# Side-chain substitutions in a minibinder against ribosomal protein uS4

A binder for this site must bury exposed methionine, leucine and aromatic side chains while accommodating the charged groups around them. The target is small ribosomal subunit protein uS4 from unclassified Candidatus Hydrogenedentes, possibly a single domain of it, and the design is a 79-residue minibinder. All structures and binding effects described here are computed, and none is measured.

Target sequence: MYYGGIMERQMRRIFDQARRLGGNTGTNLLMLLECRLDTVVWRLGFAPTIFGARQMVNHCHVLVNGQKVNIPSYLVKPGMVISIRQRSRDIAIIKNGVENPPLALPEYLQREAKSFEGKLIATPNSATIPVKFDTTSIIGFYSR

Starting binder: MKIDFDKEFTDEELTKIIKYLMKKMLEILENYDKKSPAYYEVMYFLFSFGFVDSPEEIEKAKKQLKEEIEKLEKLEKKQ

Co-folded model of the target and the binder:
Amino acid sequence: MYYGGIMERQMRRIFDQARRLGGNTGTNLLMLLECRLDTVVWRLGFAPTIFGARQMVNHCHVLVNGQKVNIPSYLVKPGMVISIRQRSRDIAIIKNGVENPPLALPEYLQREAKSFEGKLIATPNSATIPVKFDTTSIIGFYSR
Amino acid sequence: MKIDFDKEFTDEELTKIIKYLMKKMLEILENYDKKSPAYYEVMYFLFSFGFVDSPEEIEKAKKQLKEEIEKLEKLEKKQ
């Protein structure tokens, strides 16, 4: 029986998932948010917005280690290679993002200039994630 | 409020953490310019938690945050 609202229940589910992984819950929470496939696609520059990255994954434009993955919440792990399907490389939005990436690449991601392929090389953490909150707000919660 | 995720939390403690985060997200959405990094970071978290799929849904998310925070505060007063 649930008495919390929709947002409370969803946040609780994600926090419980982070807790069940063992070790540091805060680090696990950041990893769960940043290592979603749609987020990694966006951070690699393959889509101009995180919303566009989610659609790109849903429409099967993305490969993980050479295999199609159409699950935006798929958990990317260090060592995995994220690429754009060969047939999708002519799509203007993707091509433009590869040639003119809008964001600097985080330290935990690797991609060669103008490549349709990138790699997660380390687990994201509070020091390496490019998200910048007001220091008196959510960042203090994550950074410990 | 300082939160130590190296310790196990009871469900009641987690509810307090969730309320704190909701209040901080709402504070930023109401008081920061939409083009500011802080506002975008809250939008990113709303997206990651599944509360919004587009920027147009942010106003609905603000309403929902207010309603859920108010509900949680009323529950605490009954204790």

Every substitution is in the binder. Each mutant is built on, and compared with, the baseline, meaning the best design so far.

## K24L, S54D and K71E

For this binder, K24L, S54D and K71E together are predicted to hinder binding. L24 in helix 1 gains nonpolar contact with target I138, I139 and Y142, E71 in helix 3 reaches target Y2, and loop position 54 stays peripheral. Binder E41, however, loses its hydrogen bond to the target K132 backbone. The cost cannot be assigned to one substitution, and none is kept.

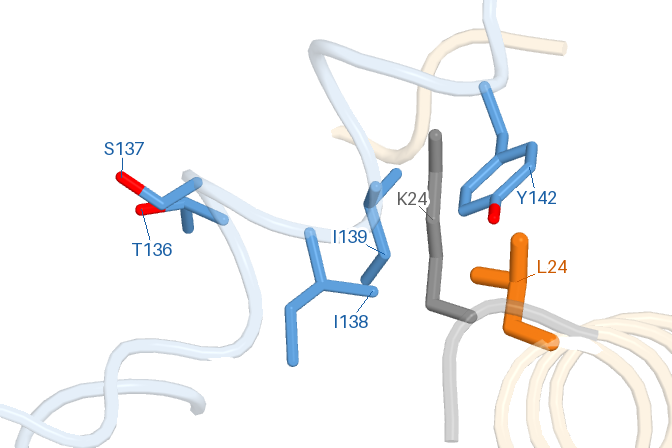
K24L beside target I138, I139 and Y142, with the old side chain gray, the new one orange and target residues blue. Each close-up shows one of several predicted models, with close polar atoms joined by dashes; the discussion ignores those that don't recur across predictions.

## Y44W

With Y44W, the modelled interaction is reinforced. The helix 2 tyrosine hydrogen-bonds to target E34 and lies against I50 and V131. Tryptophan instead hydrogen-bonds to target T39 and contacts L33, E34, W42 and I50. The larger indole probably fills this partly polar hollow better while still offering a donor. Y44W enters the baseline.

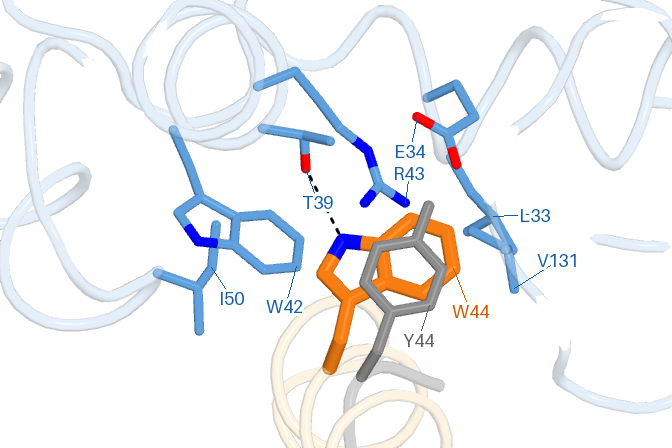
Y44W among target L33, E34, T39, W42 and I50.

## F47V

The predicted effect of F47V on binding is an improvement. Valine, also in helix 2, keeps the phenylalanine's contacts with target I50 and F51 but gives up R54. Binder I58 now meets target F51, and the backbone of binder G50 hydrogen-bonds to target Q10. A compact nonpolar group may let the neighboring residues seat more closely. F47V is carried forward.

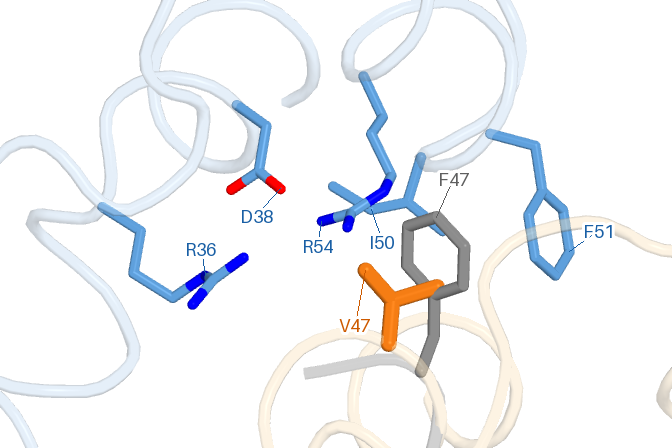
F47V near target I50, F51 and R54.

## F9I, I18T and K71P

The mutant carrying F9I, I18T and K71P is a weaker predicted binder than the baseline. I9 preserves the backbone hydrogen bond to target R19, and P71 only grazes target Y2. In helix 1, T18 retains the isoleucine's contacts with target M11 and F15 but loses E8 and R12. Reduced burial there and a proline within helix 3 are both plausible costs. The set is discarded.

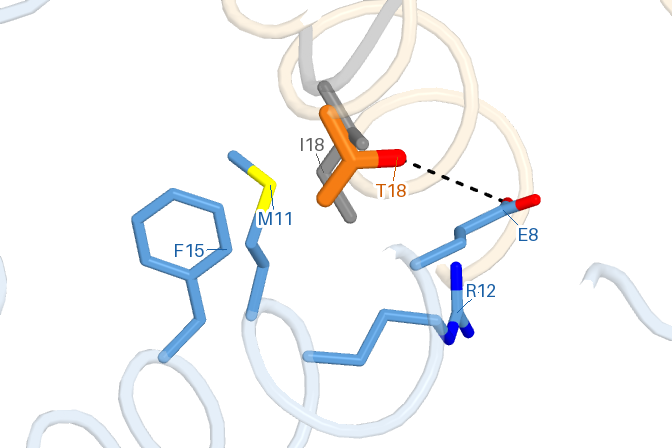
I18T facing target E8, M11, R12 and F15.

## F9L

F9L rates as neutral for predicted binding. This loop residue hydrogen-bonds to target R19 through its backbone, which leucine does as readily as phenylalanine. The ring appears dispensable, and the baseline is unchanged.

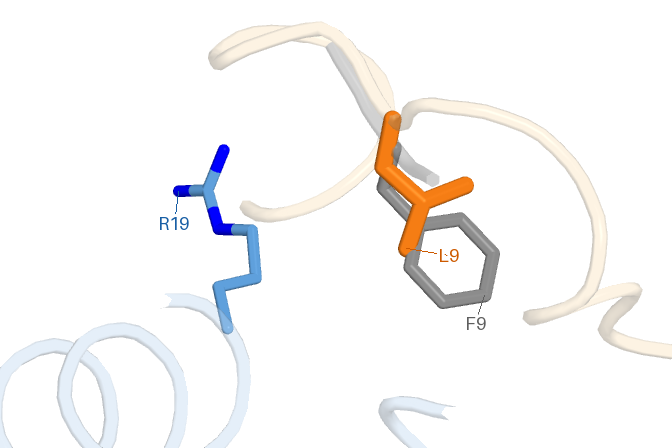
F9L beside target R19.

## E68K

On taking E68K, the binder suffers a large loss of predicted binding. From helix 3, the glutamate hydrogen-bonds to the backbone of target I6, M7 and E8, where a helix begins and amide NH groups lie exposed. Lysine cannot accept these bonds, and its new salt bridge with target E8 apparently falls far short of replacing that cap. E68 stays.

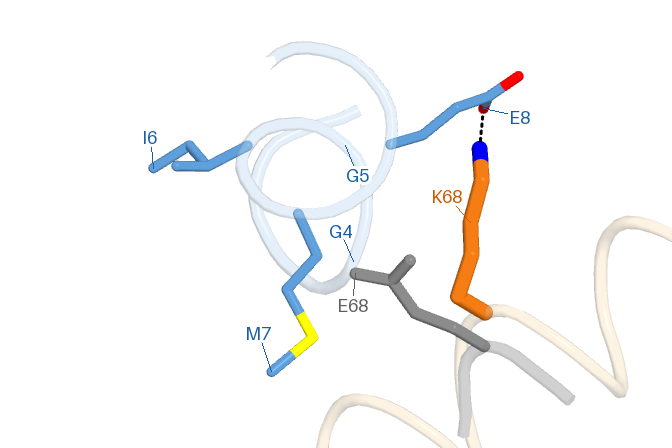
E68K beside target G4, G5, I6, M7 and E8.

## E41I

For this binder, E41I is binding-neutral in the model. The helix 2 glutamate forms a salt bridge with target R43 and touches V131, whereas isoleucine rests against target F133. Nonpolar contact may roughly repay the lost ion pair. The substitution is not adopted.

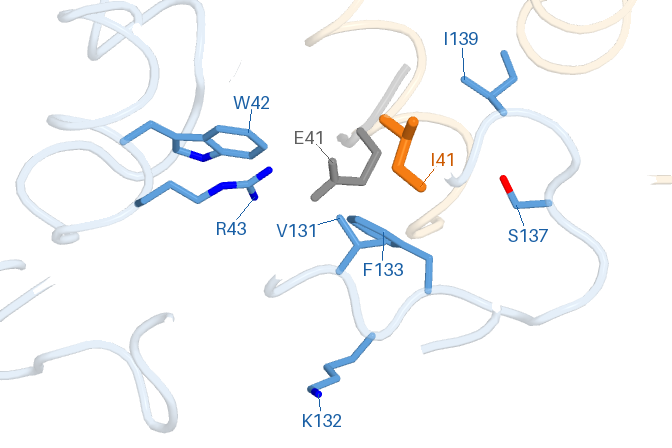
E41I near target R43, V131 and F133.

## I28Q, M43F and V47Q

With I28Q, M43F and V47Q, the modelled interaction is severely undermined. Position 28 in helix 1 moves from target F133 to S137, while F43 in helix 2 keeps the methionine's contact with target F51. Q47 hydrogen-bonds to target D38 and reaches R54, but both it and binder I58 lose target F51. Polar amides may suit these aromatic surfaces poorly, although crowding by F43 could also contribute. None is kept.

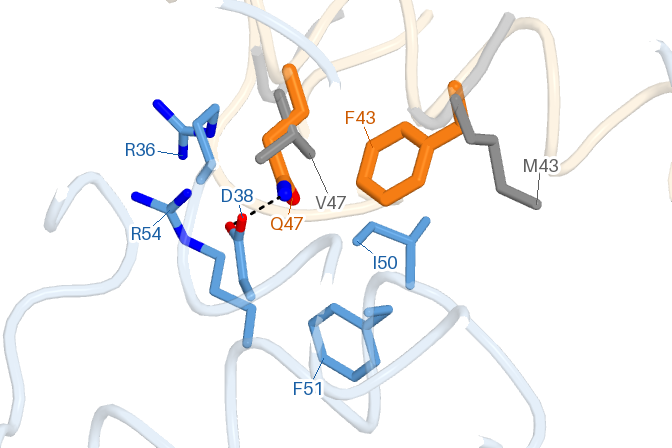
V47Q and M43F near target D38, I50, F51 and R54.

## A38P

The computed effect of A38P on binding is neutral. Alanine only brushes target K132, and proline makes no persistent contact. This helix 2 position seems to have little to lose, and the baseline stands.

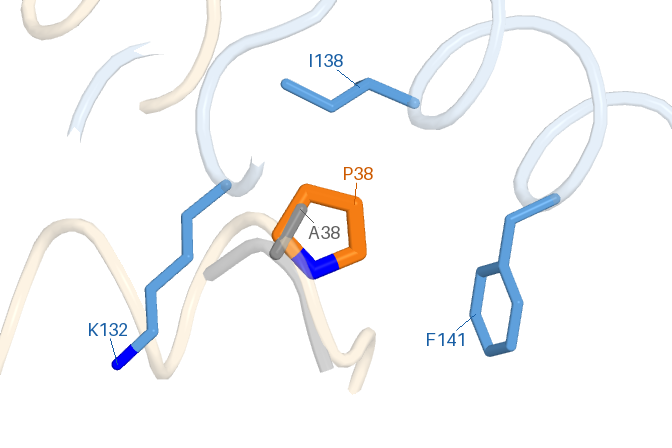
A38P near target K132, I138 and F141.

## E27F

The E27F mutant is predicted to bind about as well as the baseline. Neither side chain at this helix 1 position engages the target steadily, so the ring presumably has no target surface to bury. E27 is retained.

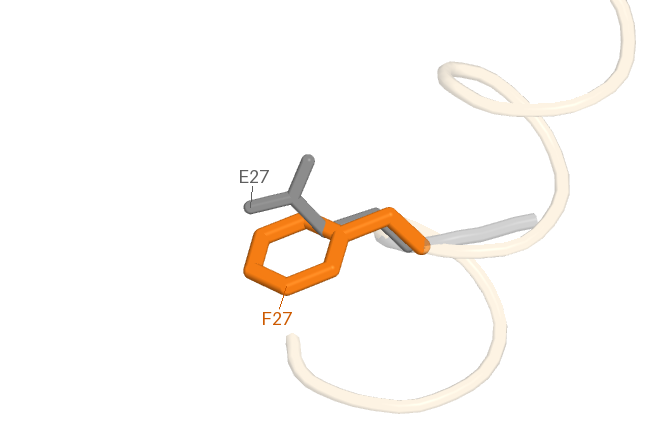
E27F, with no target residue close enough to be drawn.

## T15E, K24R and E41W

T15E, K24R and E41W together count as a setback for predicted binding. In helix 1, E15 loses the threonine's hydrogen bond to target R12, and R24 trades a salt bridge with target D134 for contact with Y142. W41 gives up the salt bridge with target R43 to lie against F133 and I138. That bridge is also lost in the neutral E41I, so the other polar losses or the indole's bulk are likelier causes. The set is dropped.

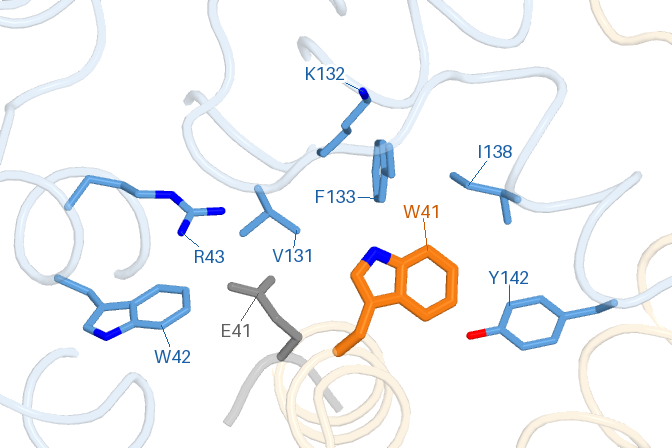
E41W near target R43, V131, F133 and I138.

## F9L, E27F and K71R

Adding F9L, E27F and K71R leaves predicted binding essentially unchanged. L9 keeps the backbone bond to target R19, and F27 stays clear of the target. Unlike lysine, R71 engages steadily, touching target G4 and forming a salt bridge with E8, yet no net gain follows. The baseline remains.

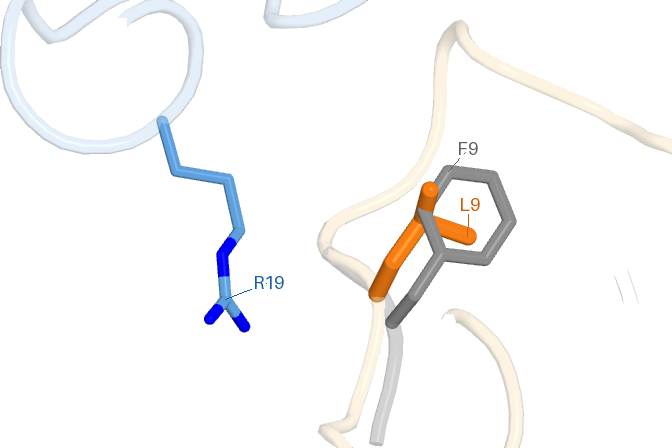
F9L next to target R19.

## I58F

For this binder, I58F is expected to hinder binding. The helix 3 isoleucine rests against target F51, while phenylalanine finds no stable target contact, and binder M22 also loses target M7. The ring may fit poorly where the branched side chain sits, disturbing nearby packing. I58 stays.

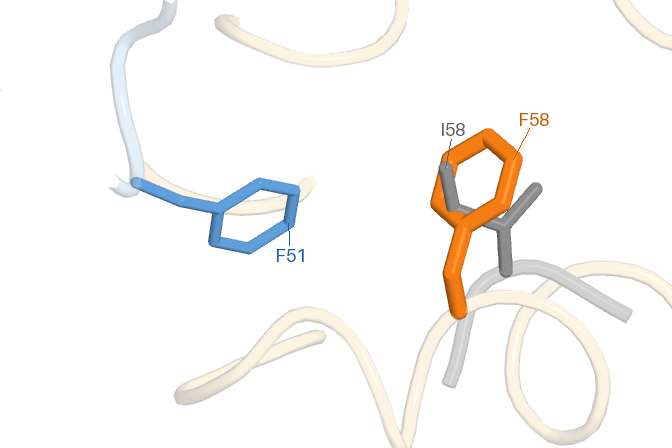
I58F near target F51.

## D6G

With D6G, the overall modelled interaction is undisturbed. Glycine removes this loop residue's hydrogen bond to target N24, and binder F5 loses target F15. These contacts apparently contribute little, but removing them brings no benefit, so D6 is retained.

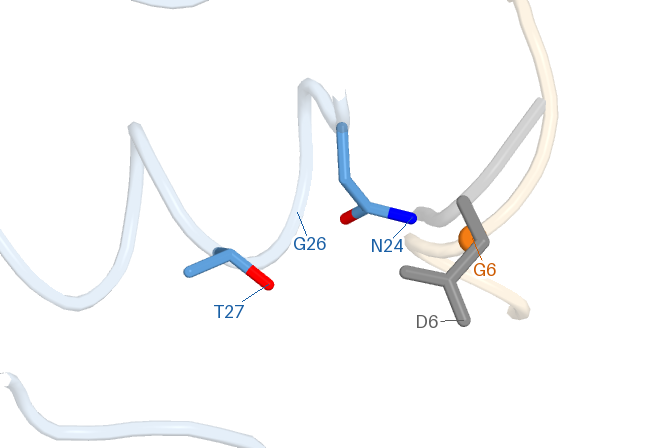
D6G near target N24, G26 and T27.

## F9L, E41I and K71R

The joint effect of F9L, E41I and K71R is an improvement in predicted binding. L9 keeps the bond to target R19 and adds contact with T25, with which binder F5 now forms a backbone-to-backbone hydrogen bond. I41 exchanges the salt bridge with target R43 for a nonpolar seat on V131 and I139. R71 hydrogen-bonds to target Y2, contacts G4 and pairs with E8.

F9L and E41I are each neutral alone, as is the earlier mutant containing K71R, so small contributions may be adding up. All three enter the baseline.

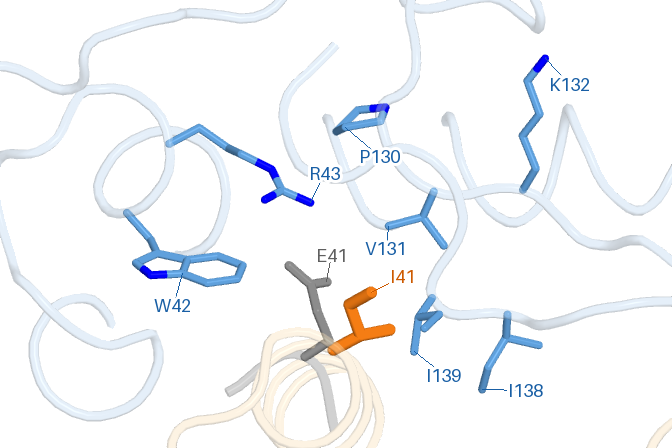
E41I near target R43, V131 and I139.

## D11P, E68K and R71I

The mutant with D11P, E68K and R71I is a far weaker predicted binder. Its position on the target is too uncertain for contacts to be described. The substitutions remove the groups that pair with target R19 (binder D11, helix 1), cap the target helix (binder E68) and bind target Y2 and E8 (binder R71). E68K is very damaging alone and may account for much of the loss. None is kept.

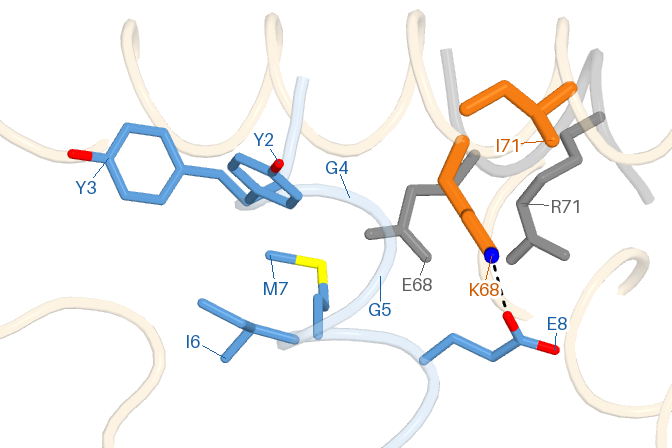
E68K and R71I with target residues Y2 through E8.

## L21A, M25Q and L65R

L21A, M25Q and L65R together rate as a major setback for predicted binding. In the baseline, L21 in helix 1 covers target M11, F15 and F133, M25 also covers M11, and L65 in helix 3 covers target M7. In the mutant the binder shifts: A21 meets target I139, Q25 hydrogen-bonds to the target I138 backbone, and R65 scarcely reaches M7. The loss of nonpolar packing probably unseats the binder, and the set is discarded.

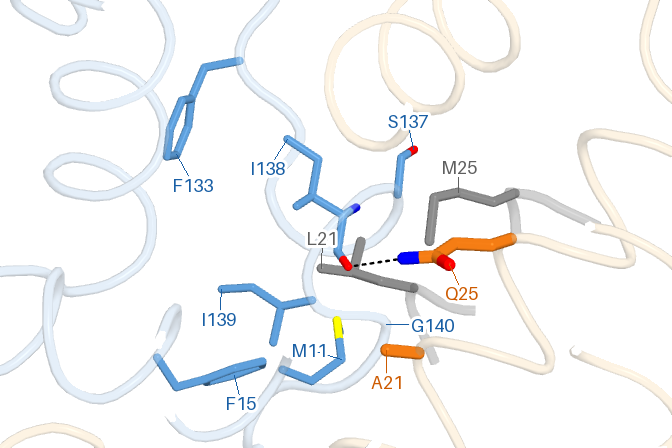
L21A and M25Q with target M11, F15, F133, I138 and I139.

## D11L, F51L and E68D

Introducing D11L, F51L and E68D results in a loss of predicted binding. L11 forfeits the salt bridge with target R19, while binder loop residue L51 keeps the phenylalanine's contacts with target M7, Q10 and M11. D68 still hydrogen-bonds to the backbone of target M7 and E8 but misses I6. The shorter acid may cap the helix less completely, though its share of the loss is not isolated. The baseline stands.

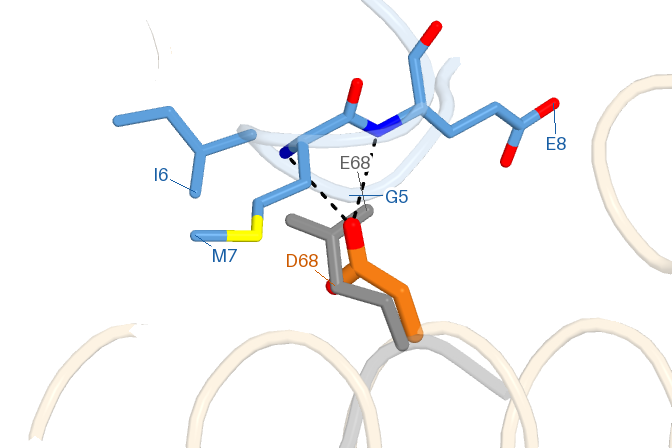
E68D beside target G5, I6, M7 and E8.

## E27F

On the updated baseline, E27F is again binding-neutral in the model. Neither glutamate nor phenylalanine makes lasting target contact, and the substitution is not kept.

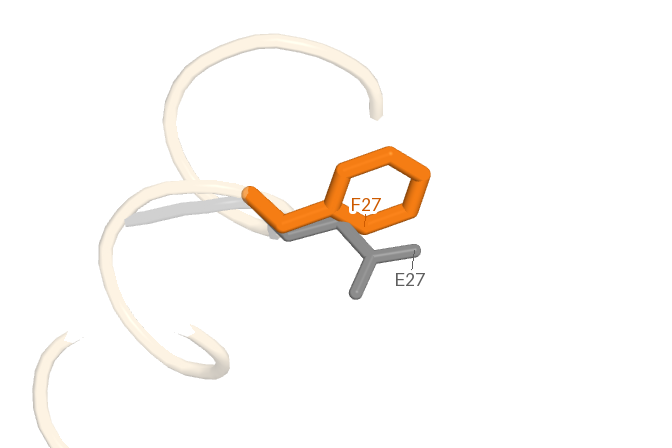
E27F, without any target residue near enough to be shown.

## The resulting design

The best design carries F9L, E41I, Y44W, F47V and K71R. Its interface is modelled with confidence, and it is predicted to bind far better than the starting design.

Final binder: MKIDFDKELTDEELTKIIKYLMKKMLEILENYDKKSPAYYIVMWFLVSFGFVDSPEEIEKAKKQLKEEIERLEKLEKKQ

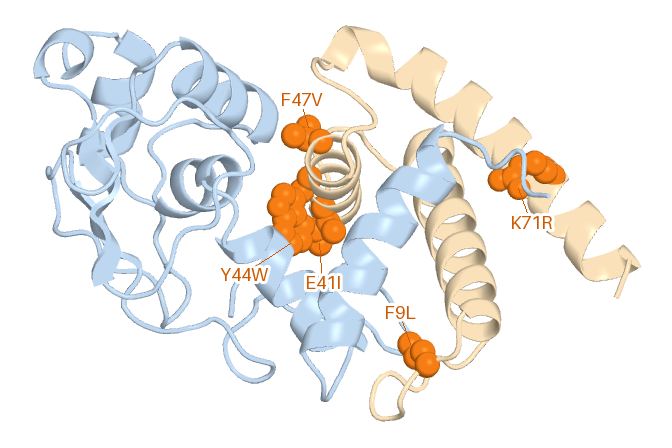
The final complex, with the target pale blue, the binder pale orange and side chains that differ from the start as orange spheres.

## What the predictions favor at this site

The clearest polar preference is for glutamate at binder position 68, capping the target helix at I6, M7 and E8. Lysine there is strongly disfavored despite its salt bridge.

In helix 2, the predictions favor tryptophan at 44, which combines broad packing with a hydrogen bond to target T39, and a compact valine at 47 against target I50 and F51. Binder I58 adjoins the same target F51 and is preferred to phenylalanine.

Binder I18, L21, M25 and L65 provide nonpolar cover for target M7, M11 and F15. Smaller or polar replacements appear best avoided, although they are tested only in combinations. Binder L9, I41 and R71 help as a set, while the substitutions tried at 6, 27 and 38 make little difference.

Overall, the predictions favor an intact helix cap and well-fitted nonpolar side chains, and they disfavor trading that packing for new polar contacts.